User: The target is Stage V sporulation protein S.

Target sequence: MESNKDTQSQSPQVPKKVDRTVTGPLGEDSPQLLQVASGSTPSSVAGAIAGMIREKGYCELQAIGAGAVNQSVKAIAIARGYMAPSGIDLVCIPAFVDVKISGEDRTAIKFVIEPRHQRTH

Starting nanobody, numbered sequentially: QVQLVETGGGLVQPGGSLRLSCAASGFTFSYYAVGWARQVPGKGLEWVSYITSRGRTNYQDSVKGRFTISRDNAKSTVYLQMNSLKPEDTAVYYCATAIYDIDLGKYAFSWGQGTQVTVSS

Modelled complex:
């Protein structure tokens, strides 16, 4: 028998399914942004970077705190390896940004990631 | 973590008004479109209104002219002003946004717990 001692933990639940027609406009305005945490797995973040680069040609990471910054840099390094066979050389530009998260103003580092080989002409 | 908390529901007579609020946390609110969906008793979720990150709005035909969506990025809050309410507006109203989920490798919807609106004499 499974030991799934489920308590009435505070798991919020939305009892339903989402009609796909409700989702279209929200998805179309979604930014190419990954929120990286100190617990994020660098290879998973790197996979998301590679996917966003392939689809839209750029990706942004947002990291708050030293651990998240560390995981972001590792993920970017890994993504460079993923993209190299395709002839794509990724670069990133970090910048401070102020964001509001969980009701509080926070300072984050945003990494803008894009292919370098755009020097034509 | 991403949280959306709706408030402002209640019981109101036909022709009355309510203002719903949705407090957002755990993400950079100003970057994302946000919207309202409702679950009418015995039916699935249906789209009501959305507002883009730049402030453009859209409404389901049945609520145009009666409902107004707005956002306050400084407070990370979206509002739905509902005027001239009808019994068919009775539903649980959910606030929603679409955020990229690194572990799923795709955009996923985040929903609040909902707030009940009942229009009845």
């Amino acid at each position: 028998m499974e030991s799934n001692k489920d308590t009435q933990s505070q798991s919020p639940q939305v009892p339903k399914k989402v009609d796909r027609t409700v989702t279209g406009p929200l998805g179309e305005d979604s930014p190419q942004l990954l929120q990286v945490a100190s617990g994020s797995t660098p290879s998973s973040v790197a996979g998301a970077i590679a996917g966003m680069i392939r689809e839209k040609g750029y990706c942004e990471l947002q990291a708050i705190g030293a651990g998240a910054v560390n995981q972001s840099v590792k993920a970017i390094a890994i993504a460079r390896g993923y993209m190299a066979p395709s002839g794509i050389d990724l670069v990133c530009i970090p910048a401070f940004v102020d964001v509001k998260i969980s009701g509080e103003d926070r300072t984050a580092i945003k990494f803008v990631i894009e292919p370098r080989h755009q020097r034509t002409h | 973590q991403v949280q959306l908390v709706e408030t402002g529901g209640g019981l109101v007579q036909p022709g009355g008004s309510l203002r719903l609020s949705c407090a957002a946390s755990g993400f950079t609110f100003s970057y994302y479109a946000v919207g309202w969906a409702r679950q009418v008793p015995g039916k699935g979720l249906e789209w009501v209104s959305y507002i883009t990150s730049r402030g453009r709005t859209n409404y389901q035909d049945s609520v145009k002219g009666r409902f107004t969506i707005s956002r306050d990025n400084a407070k990370s809050t979206v509002y739905l002003q509902m005027n001239s309410l009808k019994p068919e507006d009775t539903a649980v109203y959910y606030c929603a946004t679409a955020i990229y989920d690194i572990d799923l490798g795709k955009y996923a919807f985040s929903w609040g717990q909902g707030t009940q609106v009942t229009v009845s004499s």

Reply: All structures and binding effects here are computational predictions, not experimental measurements.

User: The first step makes F27Y and Y31F in the binder's CDR1. F27 grazes target Q35, K100 and I101, while Y31 rests on target L33. Would this variant outcompete the starting design?

Reply: No, plausibly it would lose badly. No reliable pose emerges, so contacts cannot show whether adding one hydroxyl or removing the other is responsible.

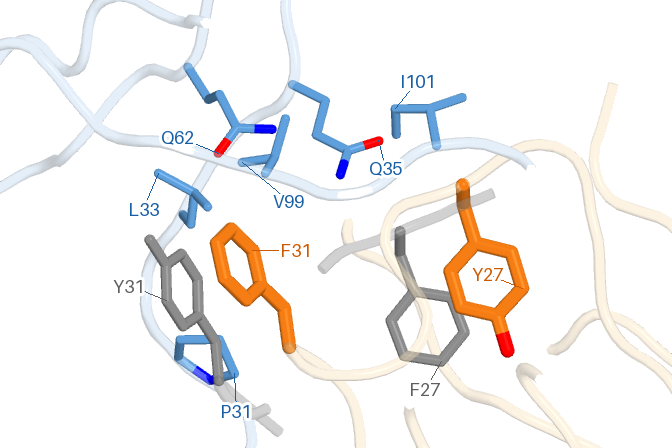
F27Y and Y31F near target L33, Q35 and I101, with old side chains gray, new ones orange and target residues blue. The close-ups each come from a single predicted structure, whose polar contacts are dashed; a bond that most other predictions lack is treated as absent in the text.

User: In CDR3, I102 touches target L34, S44 and V45, and F109 touches target V18, T23 and L26. Does I102L with F109W outperform the starting design?

Reply: No, it is predicted to underperform severely, again without a dependable pose. Either the changed branching or the larger ring could fit poorly.

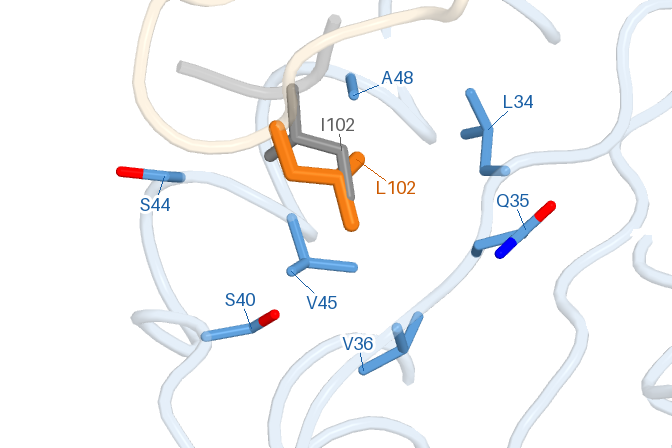
I102L beside target L34, S44 and V45.

User: Would the binder bind better or worse after I102Y alone, at that same patch?

Reply: Better, by prediction. Y102 keeps those contacts, reaches target A48 and hydrogen-bonds to the target's Q35 backbone. Its ring likely covers more of this largely nonpolar patch while its hydroxyl finds a polar partner. Contacts elsewhere shift both ways, and I102Y is carried forward.

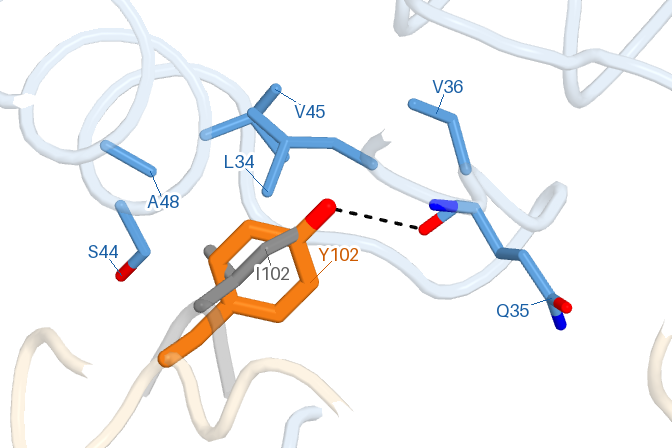
I102Y with target L34, Q35, V45 and A48.

User: A108 in CDR3 has no lasting target contact. Would A108S outcompete the best design so far?

Reply: No, plausibly it would lose. Serine makes no steady contact either, and binder G26 loses its hydrogen bond to target Q35. Local contacts don't explain this.

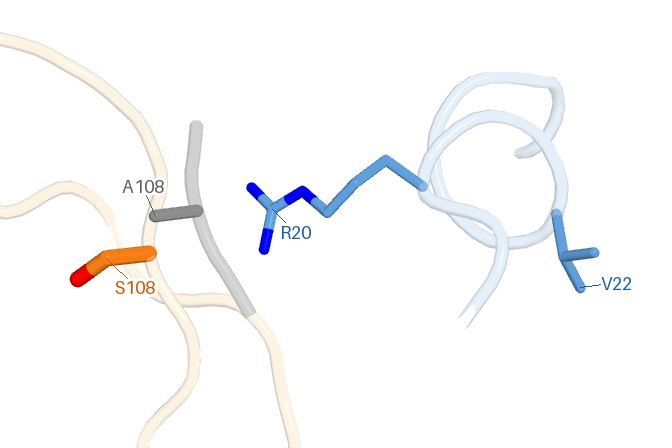
A108S near target R20 and V22.

User: T28 in CDR1 hydrogen-bonds to target Q62 and touches V99; binder F109 now lies against target V22 and L26. Does T28F with F109L outperform the best design so far?

Reply: Yes, it is predicted to, and both edits are kept. F28 spreads over target Q35, Q62, I64, V99 and I101. L109 touches target T23 and L26, and its backbone hydrogen-bonds to target R20, which also gains a salt bridge with binder D101. Either edit could account for the gain.

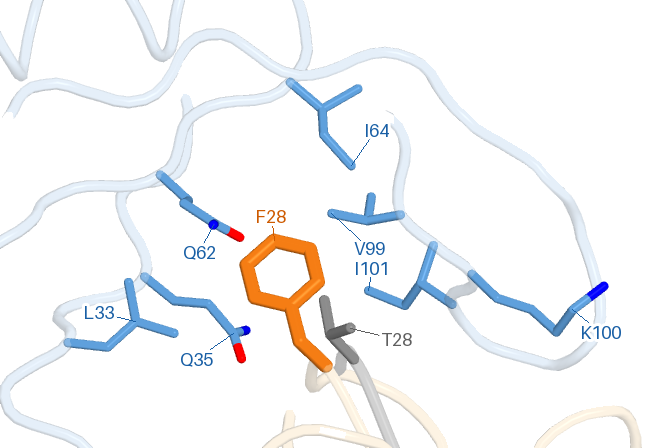
T28F among target Q35, Q62, I64, V99 and I101.

User: Y32 in CDR1 sits against target P31. Would binding be better or worse after Y32W?

Reply: Worse, the predictions suggest. Tryptophan touches target S30 and L33 as well as P31, but extra contact need not mean better fit. The larger ring may sit awkwardly against this loop.

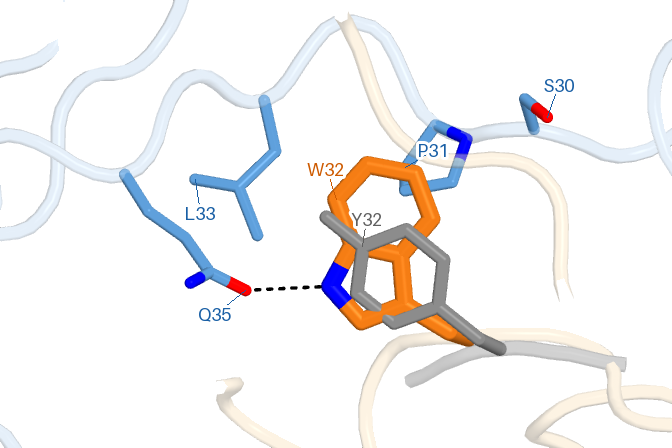
Y32W beside target S30, P31 and L33.

User: A33 in CDR1 contacts target L26 and D29, and Y100 in CDR3 contacts target L34, A48 and M52. Would A33V with Y100K outcompete the best design so far?

Reply: No, plausibly it would lose heavily, and no credible pose forms. Valine may crowd a tight spot, or lysine may put a charge on a hydrophobic surface; this step cannot separate them.

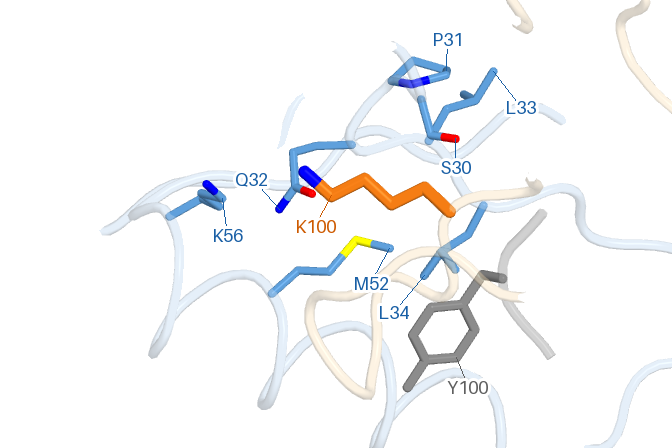
Y100K near target L34 and M52, with the variant laid onto the earlier pose.

User: Binder Y102 covers target L34, S44, V45 and A48 and bonds to the Q35 backbone. Does Y102V outperform the best design so far?

Reply: No, it is expected to underperform. Valine touches only target S44, and seems too short to span the patch.

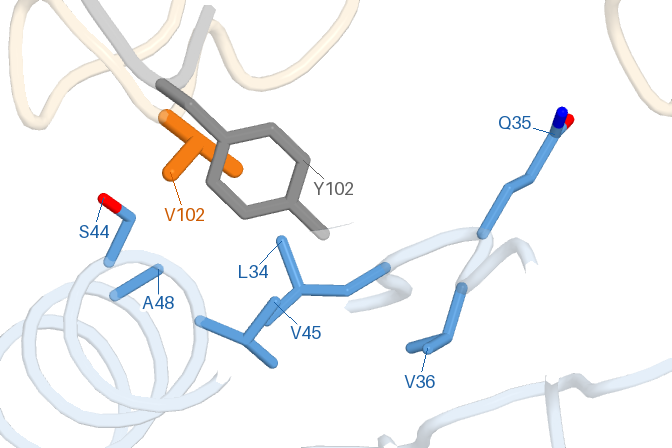
Y102V with target L34, S44, V45 and A48.

User: T97 in CDR3 just brushes target L26. Would binding be better or worse after T97Y?

Reply: Much worse, as modelled. The binder adopts a different pose, with Y97 only skimming target D98. The original arrangement probably lacks room for a ring at the loop's base.

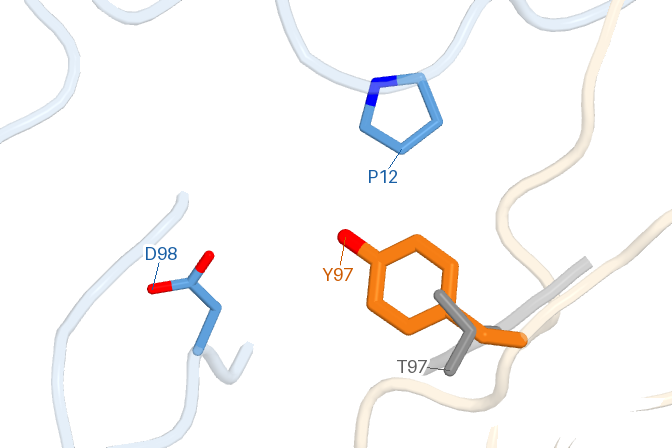
T97Y near target P12 and D98, with the old binder laid onto the new pose.

User: Binder F28 lies across target Q35, Q62, I64, V99 and I101. Would reverting it with F28T outcompete the best design so far?

Reply: Yes, plausibly by a wide margin, so the reversion is kept. T28 retains the backbone hydrogen bond to target Q35, touches V99 and restores the bond to Q62, while binder G26 gains one to target S102. A small polar group seems to suit this site better than broad packing. This also points to F109L as the source of the earlier paired gain.

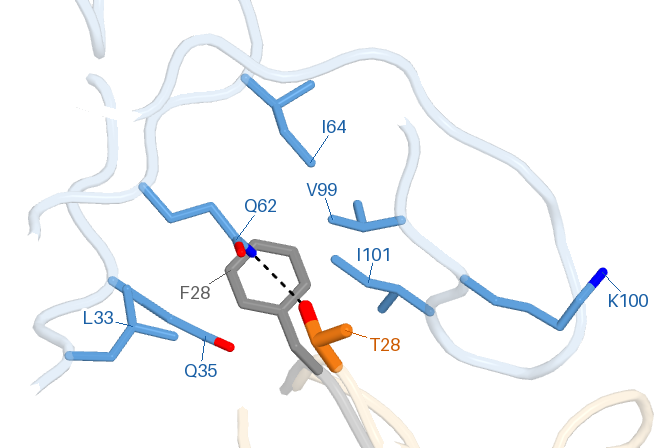
F28T beside target Q35, Q62 and V99.

User: Binder Y102 still has its packing and its bond to the target's Q35 backbone. Does Y102F outperform the best design so far?

Reply: No, it underperforms in the predictions. Phenylalanine keeps target L34, V45 and A48 but loses S44 and the hydrogen bond, suggesting that the hydroxyl matters alongside the ring.

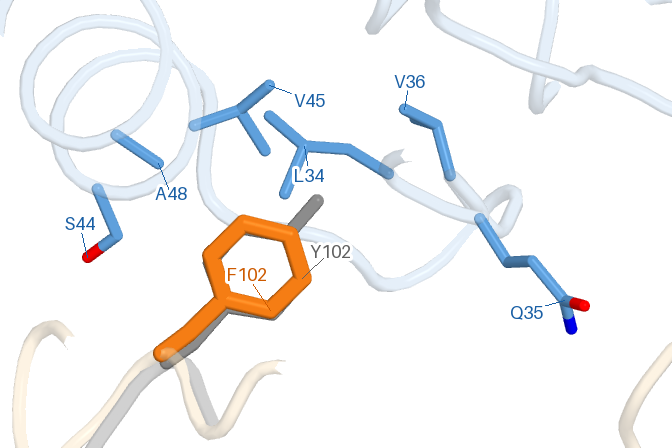
Y102F with target L34, Q35, S44 and A48.

User: T52 in CDR2 touches target D29, and binder A108 now touches target R20. Would binding be better or worse after T52L with A108S?

Reply: Far worse, by prediction. The pose shifts, L52 meets target Y58, S108 has no stable partner, and hydrogen bonds to target D29, Q35 and G103 disappear. A108S is suspect given its earlier result, though T52L may contribute.

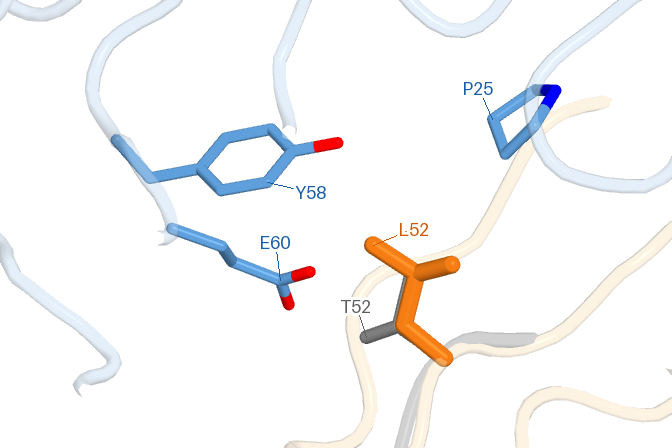
T52L near target P25, Y58 and E60, with the old binder laid onto the new pose.

User: Would T52L, again at target D29, outcompete the best design so far if paired with S110K? S110 in CDR3 lightly touches target R20.

Reply: Plausibly not; they look evenly matched, so neither edit is kept. L52 stays against target D29, and K110 makes no persistent contact. Leucine appears tolerable here, adding to the suspicion of A108S.

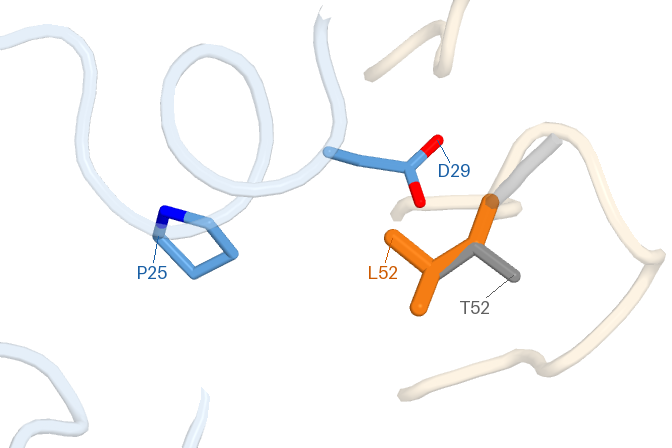
T52L near target P25 and D29, with the old binder laid onto the new pose.

User: Binder Y31 rests on target L33. A98 in CDR3 touches target T23 and L26, and its backbone bonds to S30. Does Y31V with A98H outperform the best design so far?

Reply: No, it is predicted to underperform greatly. The pose changes, with V31 meeting target A95 and H98 keeping only L26. Histidine may be too bulky, or the lost tyrosine ring may matter.

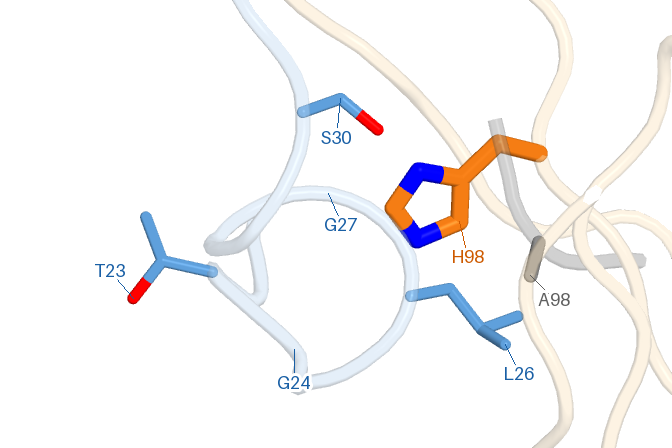
A98H near target T23, L26 and S30.

User: Y107 in CDR3 contacts target S30 and M52 and hydrogen-bonds to the backbone of P31 and L33. Would binding be better or worse after Y107F?

Reply: Much worse, as computed. F107 touches target Q32 and M52, but both hydrogen bonds vanish, along with binder Y100's contact with M52 and the S25 and G26 contacts with target S102. The hydroxyl probably anchors CDR3 to the target loop.

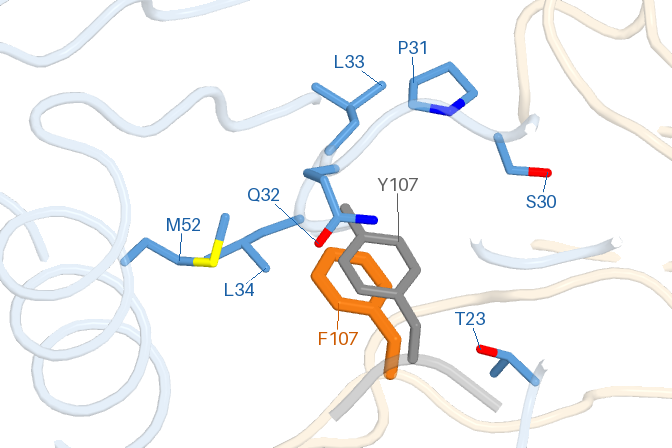
Y107F among target S30, P31, Q32, L33 and M52.

User: Binder Y32 still sits against target P31. With T28 restored, would Y32W outcompete the best design so far?

Reply: No, plausibly it would lose by a lot. W32 again adds target S30 and L33, but binder A33 and Y107 lose hydrogen bonds to target D29 and L33, respectively. Its bulk may displace neighbouring contacts.

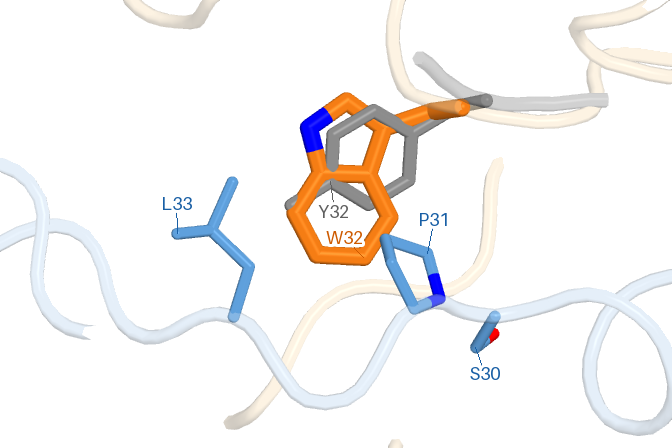
Y32W against target S30, P31 and L33.

User: Does Y32G, removing that ring from target P31, outperform the best design so far?

Reply: No, it is expected to underperform sharply. Glycine only grazes target D29, and binder A98 loses its bond to target S30. With tryptophan also disfavored, the site seems to need a tyrosine-sized ring against the proline.

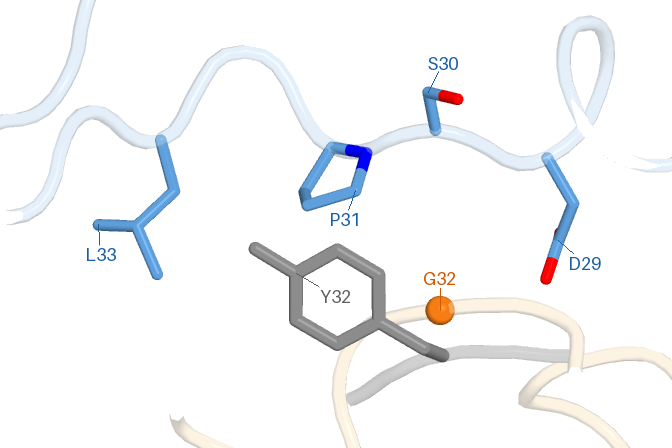
Y32G near target D29, S30 and P31.

User: Which design is best overall?

Reply: The one carrying I102Y and F109L, predicted to bind far better than the start: QVQLVETGGGLVQPGGSLRLSCAASGFTFSYYAVGWARQVPGKGLEWVSYITSRGRTNYQDSVKGRFTISRDNAKSTVYLQMNSLKPEDTAVYYCATAIYDYDLGKYALSWGQGTQVTVSS

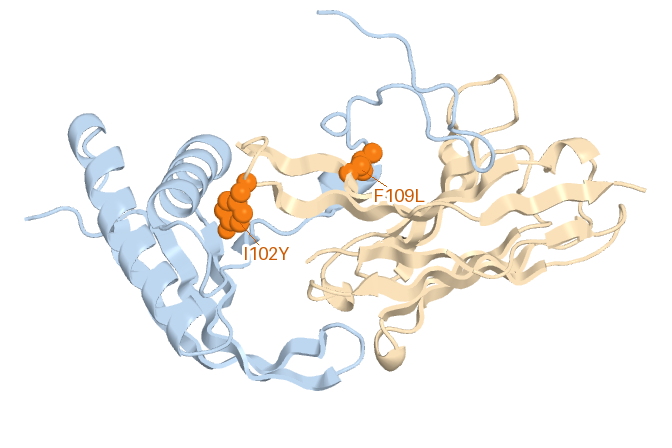
The final complex, with the target pale blue, the binder pale orange and side chains differing from the start as orange spheres.

User: What does this target want from a binder?

Reply: The predictions favor tyrosines at binder positions 102 and 107, with rings on the target's L34, V45, A48 and M52 surface and hydroxyls reaching its backbone. They also favor Y32 against target P31, a small polar T28 beside target Q62, and L109 on target T23 and L26, with its backbone and binder D101 engaging target R20.

Binder Y31, A33, A98 and Y100 also sit at the interface and look worth keeping, though they change only in paired edits. Positions 52 and 110 appear more forgiving. The predictions disfavor bulky rings at 28 and 97, tryptophan or glycine at 32, valine at 102, serine at 108, and removing either hydroxyl at 102 or 107.